The target is an archaeal ATPase fused to a C-terminal DUF234 domain, from Lachnospiraceae, possibly just one domain of it.

Target sequence: MGSVFEDMCKYYTLEQGIQGKFDNFITKVGTWWGTELLLDSNNKKFQQSADIDVVGISDIDKTAVIGECKFKNEKIDKKIYDTLIRRSALISGKYRIIKYIFFSLSGYTEWFDSFNDTNVILLTIHDLYN

Starting nanobody, numbered sequentially: QVQLQESGGGLVQPGGSLRLSCAASGDTSRITVVGWYRQAPGHQRELVAVKFGADVTFYTESVKGRFTISRDNARKMVYLQMNSLKPEDTAVYYCNALASDYEGGWSLAERYWGQGTQVTVSS

Here is the predicted structure of the unmutated complex.
């Protein structure tokens, strides 16, 4: 079920992006994976696996939208938001990131109640196919 | 890359049935999402049905209960069974697929379209 929800999220991103809804013209959609370099509690570097669930690409503009899909009885919280923002740096050398999209099955924590960043899009499954 | 070829369109009376077929060729193992769209003269192309994996399908409201999307991966076919056809179903129907390429930590999909097949529902 998780990979199907990810496919739904990518499909939505492409449909909206072809229509110019993200301030660019997106023609490709997918996933990125690699590694990230972080610091532990002793300020020592370590690597870990990283992925970005949704990437929507404009090759014409060299811009992207990126997103996170959460498919279980887990609400999207500030930690998940912060992780996506941090991971944007892993691809920003190739594409300038213009929007951040979150797709939640179970909704968002109260941290998001006063959120008003126009570059961040918060969606639920009910938003995907209206 | 992926090529799509529709067939099975034609003229049918109201209340009738048609089965549209879409033959996929090329890198068909990379197809992740399949669907059908339609476009009537003077209208924008609209989603009719989309299928995600084996179990999840979505239909536009006007065709729910009448149309069924299915996929046969072994035969590389996508189908749209259309029952209880109405004049407002008259349109060119397009097969659609998303297919992925993998390179250097990226999986990026593009949309592929067939050429379309005309369905006309008229008495």
């Amino acid at each position: 079920m998780g990979s199907v929800f990810e496919d739904m999220c990518k499909y939505y991103t492409l449909e909206q992006g072809i229509q110019g809804k993200f301030d660019n013209f997106i023609t490709k959609v997918g996933t990125w994976w690699g590694t990230e370099l972080l610091l532990d509690s002793n300020n020592k570097k370590f690597q870990q696996s990283a992925d970005i669930d949704v990437v929507g690409i404009s090759d014409i503009d060299k811009t992207a939208v990126i997103g996170e899909c959460k498919f279980k009885n887990e609400k999207i919280d500030k930690k998940i938001y912060d992780t996506l923002i941090r991971r944007s740096a892993l691809i920003s050398g190739k594409y300038r990131i213009i929007k951040y999209i979150f797709f939640s099955l179970s909704g968002y924590t109260e941290w998001f109640d006063s959120f008003n960043d126009t570059n961040v899009i918060l969606l639920t499954i009910h938003d995907l196919y209206n | 890359q992926v090529q799509l070829q529709e067939s099975g369109g034609g003229l049918v009376q109201p209340g009738g049935s048609l089965r549209l077929s879409c033959a996929a060729s090329g890198d068909t193992s990379r197809i992740t999402v399949v669907g059908w769209y339609r476009q009537a003269p003077g209208h924008q192309r609209e989603l009719v049905a989309v299928k995600f994996g084996a179990d999840v399908t979505f239909y536009t409201e006007s065709v729910k209960g009448r149309f069924t999307i299915s996929r046969d991966n072994a035969r590389k076919m996508v189908y749209l069974q259309m029952n209880s056809l109405k004049p407002e179903d008259t349109a060119v129907y397009y097969c659609n697929a998303l297919a992925s390429d993998y390179e250097g930590g990226w999986s990026l999909a593009e949309r592929y379209w067939g050429q379309g097949t005309q369905v006309t529902v008229s008495s």

All structures and outcomes below are computed predictions, and none is a laboratory measurement.

## Round 1: G105Q

G105Q, in CDR3, gives a predicted gain. The glycine holds target W33 through a backbone hydrogen bond alone. Glutamine keeps that bond and adds packing against target W32 and W33, so the benefit probably comes from covering these aromatic residues. This design becomes the reference.

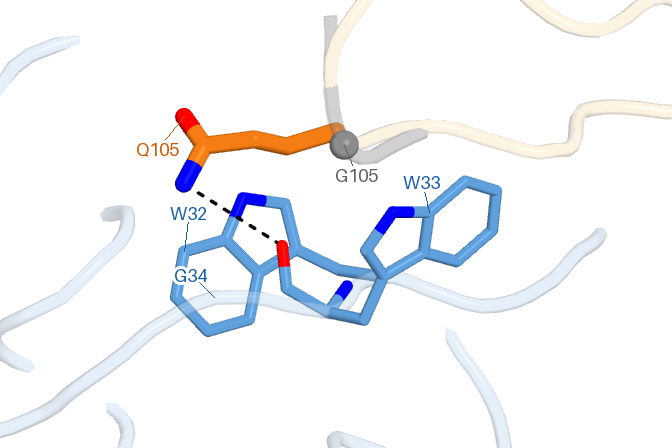
G105Q near target W32, W33 and G34, with the old side chain in gray, the new one in orange and target residues in blue. Throughout, dashed lines are the polar contacts of just the one model drawn; some don't hold up in repeat predictions, and the text doesn't count them.

## Round 2: Y102I/A109D

With Y102I/A109D in CDR3, predicted affinity is essentially unchanged. Aspartate keeps the backbone bond to target V29, packs against it and forms a salt bridge with target K10. Isoleucine gives up the tyrosine's contact with target W33, and binder E110 leaves target K28. These effects may cancel, and neither edit is kept.

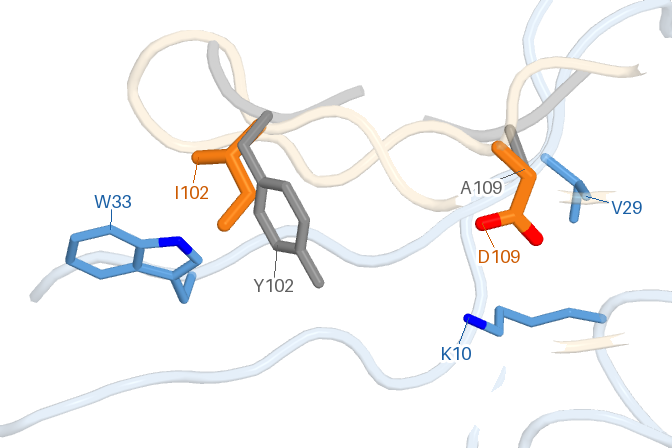
A109D and Y102I, with target K10, V29 and W33.

## Round 3: F52I/G104D

F52I/G104D brings a large predicted loss. In CDR2, F52 lies against target D7, M8, Y11 and Y129, and isoleucine retains all but Y129. Binder position 104 only grazes target W33 either way. Losing the flat ring or a flexible CDR3 glycine could each be costly, and the pair does not separate them.

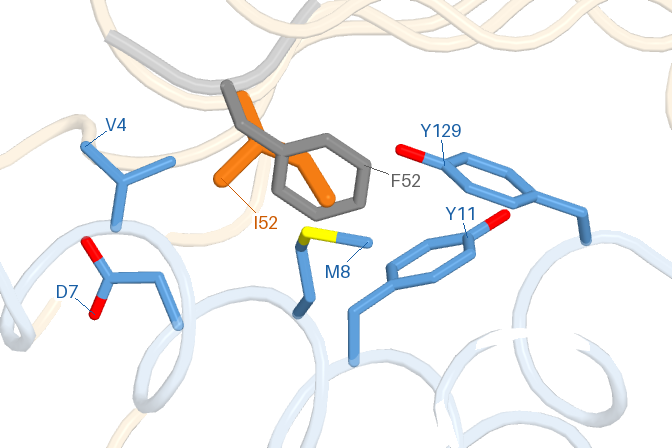
F52I among target V4, D7, M8, Y11 and Y129.

## Round 4: F58I/A109L

Predicted affinity increases with F58I/A109L. In CDR2, isoleucine stays on target Y129 but releases M8, which binder V56 now touches. Leucine preserves the backbone bond to target V29. Several contacts disappear, including the hydrogen bond from binder Y37 to target E15, so the contacts offer no clear reason for the gain. Both edits join the reference.

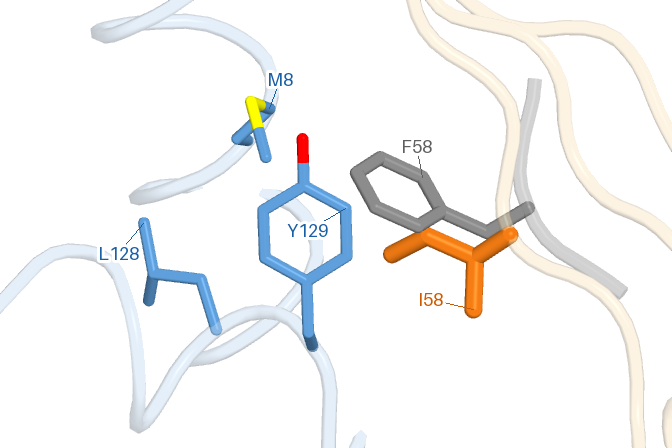
F58I beside target M8, L128 and Y129.

## Round 5: T32A/G104L

The result for T32A/G104L is a predicted loss. Before and after, binder position 32 in CDR1 only brushes target D7, and position 104 only brushes target W33. Next door, binder Q105 loses its packing and one hydrogen bond with W33. Replacing the glycine may disturb the loop, though T32A could contribute.

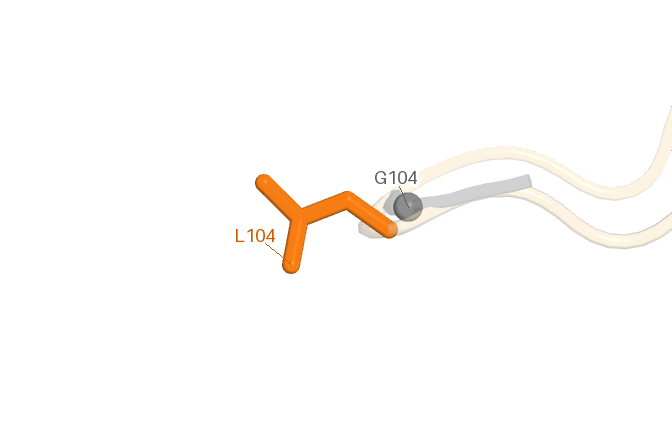
G104L, with no target residue near enough to draw.

## Round 6: S107L

S107L decreases predicted affinity. The backbone bond to target T31 survives, but the serine's packing on target W33 goes, as do contacts from binder L98 to target L14 and binder W106 to target I91. Leucine may be too bulky where CDR3 runs so close to the target strand.

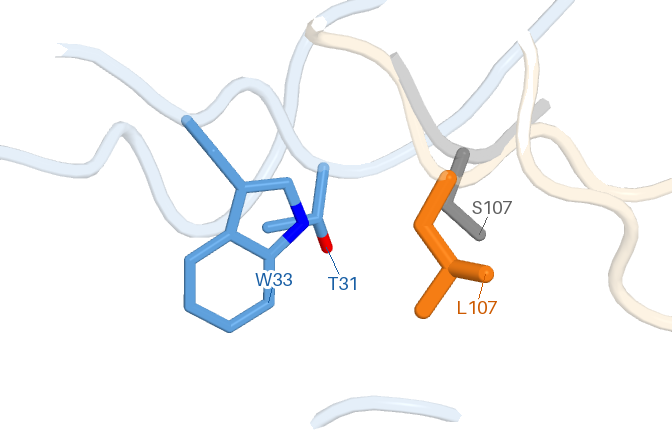
S107L next to target T31 and W33.

## Round 7: G53R

G53R leaves predicted affinity about level. This CDR2 glycine hardly reaches target V4, whereas arginine makes a salt bridge with target D7. Exposed ion pairs often earn little, because both charges give up water and a long side chain loses freedom. That may apply here, and the reference keeps glycine.

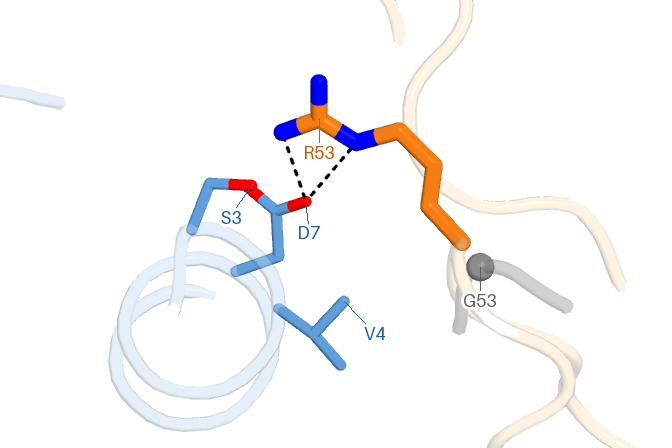
G53R near target S3, V4 and D7.

## Round 8: V56L/G104L

For V56L/G104L, predicted affinity decreases sharply. L56 in CDR2 keeps the valine's contacts with target V4 and M8 and adds Y129, while L104 has no stable target contact. As in round 5, binder Q105 loses a hydrogen bond to target W33. That repetition casts suspicion on G104L, but crowding by L56 is also possible.

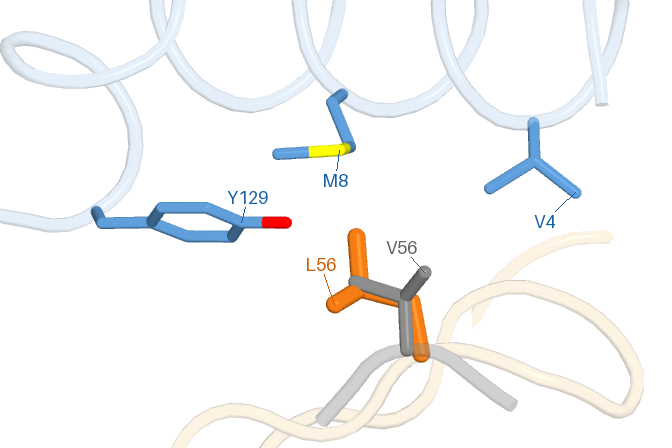
V56L with target V4, M8 and Y129.

## Round 9: T32K/Q105I

A predicted loss follows T32K/Q105I. Lysine, like threonine, only skims target D7 and forms no salt bridge. Isoleucine retains the backbone pairing with target W33 and packing on target W32, but loses the glutamine's W33 packing and extra hydrogen bond. The missing amide is a plausible cause, although T32K is not ruled out.

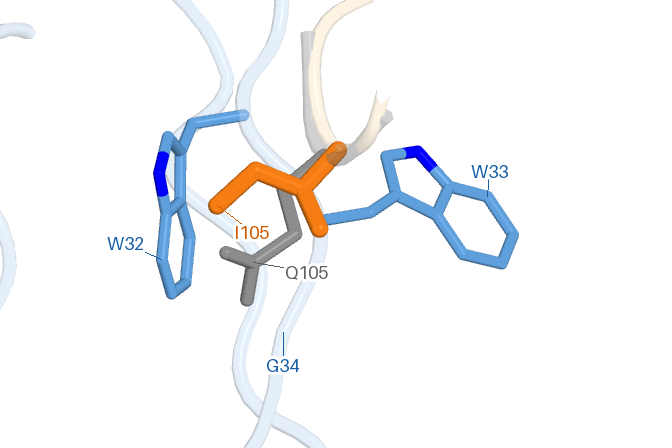
Q105I beside target W32, W33 and G34.

## Round 10: F52Y/L98Y

F52Y/L98Y produces a large predicted loss. Y52 touches target D7, M8 and Y11, just as the reference's phenylalanine does. In CDR3, Y98 keeps target L14 and adds packing on Y11 and a hydrogen bond to E15. Meanwhile, binder Q105 loses packing on target W33, and binder W106 on target Y95. The added bulk around the target helix may displace CDR3.

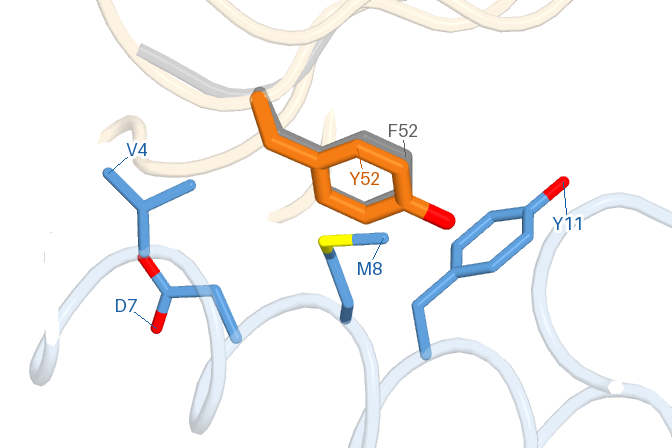
F52Y against target V4, D7, M8 and Y11.

## Round 11: Q105F/W106I

Predicted affinity decreases steeply with Q105F/W106I. Phenylalanine keeps the packing on target W32 and W33 and the backbone pairing, but cannot make the glutamine's extra hydrogen bond. The bigger change is at binder position 106, where tryptophan spans target W32, V55, I57, I91 and Y95, and isoleucine reaches only W32. Leaving that hydrophobic patch uncovered is the likelier cause.

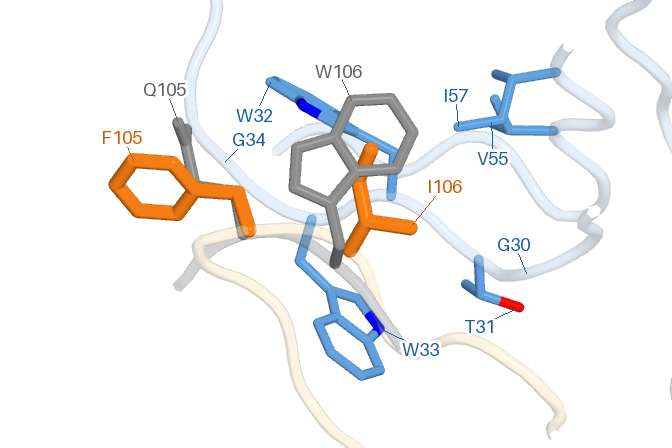
W106I and Q105F, with target residues including W32, W33, V55 and I57.

## Round 12: Q105N/S107A

Q105N/S107A makes no appreciable difference to predicted affinity. Asparagine keeps both hydrogen bonds to target W33 and the packing on W32, losing only the packing on W33. Alanine reproduces the serine's contacts with target T31 and W33. A shorter amide and a small side chain without a hydroxyl therefore seem acceptable together. The reference stands.

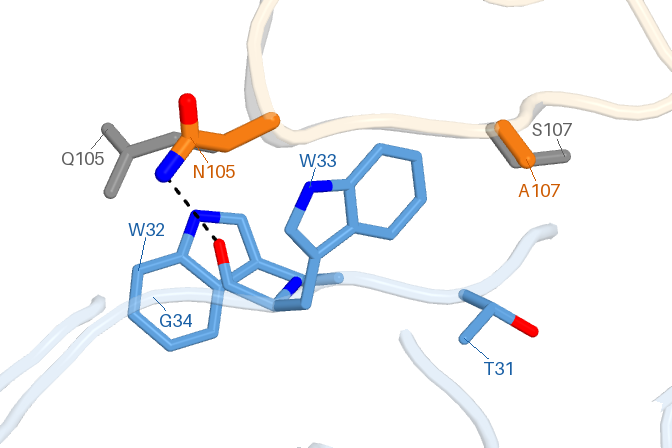
Q105N and S107A along target T31, W32, W33 and G34.

## Round 13: V50F

On its own, V50F causes a large predicted loss. Both side chains at this CDR2 position rest on target Y11, so the ring finds no new partner, and binder L98 loses target L14. The space beside Y11 probably fits valine but is too tight for phenylalanine.

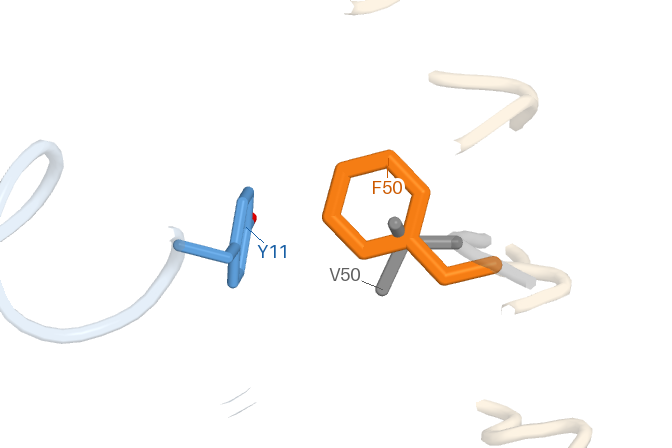
V50F against target Y11.

## Round 14: L109S

With L109S, predicted affinity decreases greatly and the modelled pose shifts. The backbone bond to target V29 disappears, and binder Q105 loses its pairing with target W33 and packing on W32. New contacts appear, including binder W106 on target D7. Serine has the same backbone groups, and alanine and aspartate both held the V29 bond, so neither size nor polarity alone explains the shift.

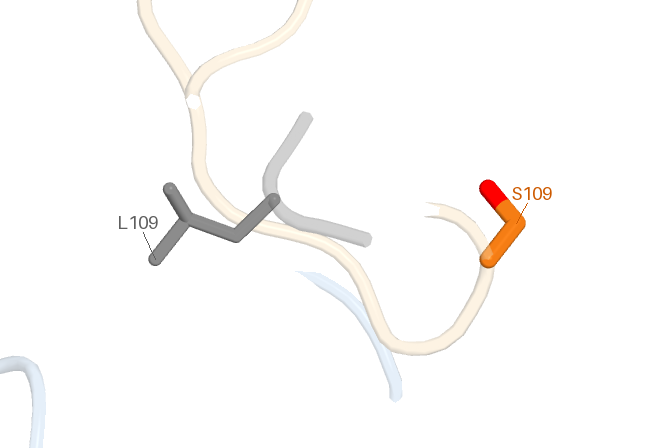
L109S with the old binder laid onto the new pose, and no target residue near enough to draw.

## Round 15: S107Y

S107Y results in a large predicted loss. Tyrosine keeps the backbone bond to target T31 and packs on that residue instead of W33. Binder Y37 also regains its hydrogen bond to target E15. Given the results with leucine and alanine, the simplest reading is that this position needs a small side chain.

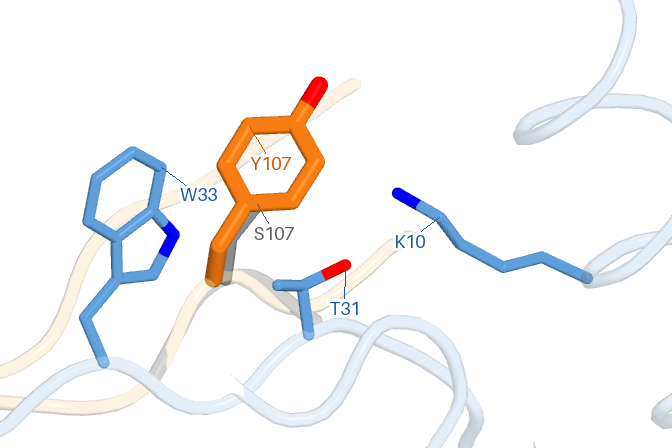
S107Y near target K10, T31 and W33.

## Round 16: F52H/R111K

F52H/R111K leads to a large predicted loss. The complex can no longer be modelled with confidence, so new contacts cannot be read. In the reference, F52 covers target D7, M8 and Y11, and R111 in CDR3 forms a salt bridge with target E15. Histidine is more polar and lysine is shorter, and either change could matter.

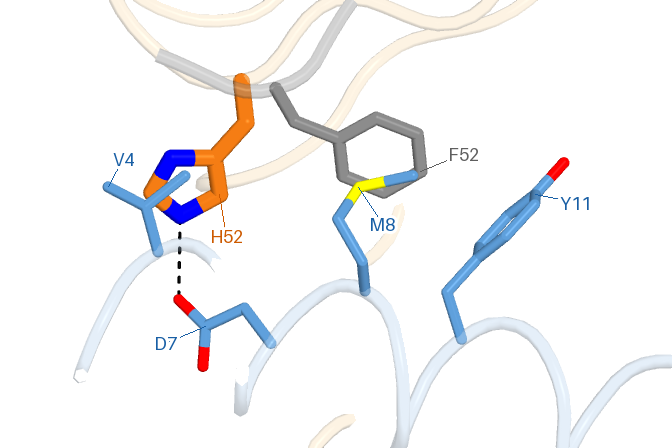
F52H with target V4, D7, M8 and Y11.

## Round 17: D101Y/W106F

D101Y/W106F delivers a predicted gain. In CDR3, D101 has no lasting target contact, and tyrosine only just reaches target K28. F106 holds target W32, V55 and I91 but gives up I57 and Y95, and binder Q105 and S107 stop packing on target W33. The contacts do not explain the gain or assign it to either edit, but phenylalanine covers more of the patch than isoleucine did. Both edits enter the reference.

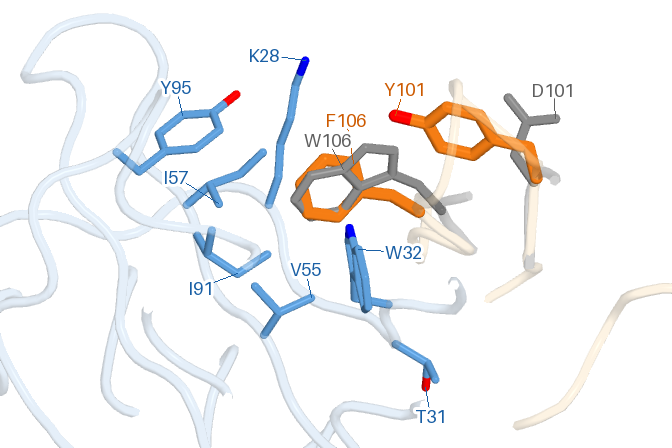
W106F and D101Y, with target residues including K28, W32, V55 and I91.

## Round 18: I58L/R111G

Predicted affinity decreases with I58L/R111G. Leucine packs on target Y129 as isoleucine does, while glycine removes the salt bridge to target E15. That lost ion pair is the more obvious explanation, though the changed shape at binder position 58 may contribute. The reference is unchanged.

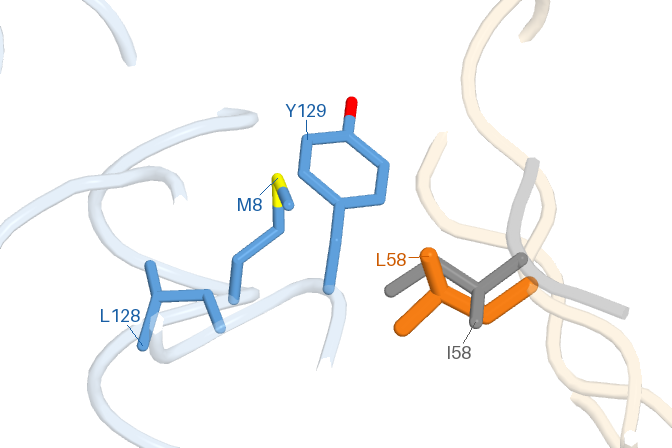
I58L beside target M8, L128 and Y129.

## What the predictions favor

The best design comes from round 17 and carries F58I/D101Y/Q105/F106/L109, the last three from G105Q/W106F/A109L. It has a confidently modelled interface and a large predicted gain over the start.

Final sequence: QVQLQESGGGLVQPGGSLRLSCAASGDTSRITVVGWYRQAPGHQRELVAVKFGADVTIYTESVKGRFTISRDNARKMVYLQMNSLKPEDTAVYYCNALASYYEGQFSLLERYWGQGTQVTVSS

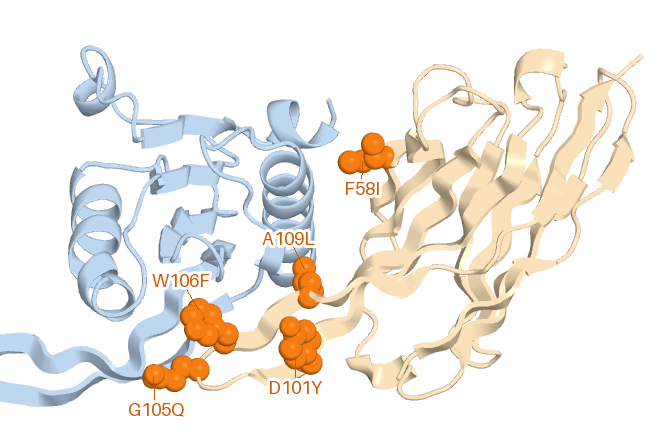
The final complex, with the target in pale blue, the binder in pale orange and side chains that differ from the start as orange spheres.

The predictions favor a CDR3 that pairs with the target strand, through backbone bonds from binder positions 105, 107 and 109 to target W33, T31 and V29. Position 105 suits an amide, 106 an aromatic ring over target W32, V55 and I91, and 107 a small residue. Leucine works at 109, and binder L108 rests on target K28.

Against the target's helices, the favored binder has a compact V50 and a hydrogen-bonding Y37 at target Y11, with F52 across D7, M8 and Y11. Aliphatic V56, I58 and L98 cover target V4/M8, Y129 and L14, respectively, and R111 pairs with target E15.

The clearest things to avoid are bulk at binder positions 50 and 107 and serine at 109. Every variant replacing F52, G104 or R111 also shows a predicted loss, though always alongside a second edit. The added salt bridges to target D7 and K10 bring no net predicted gain, so preserving fit and backbone pairing looks more useful than adding contacts.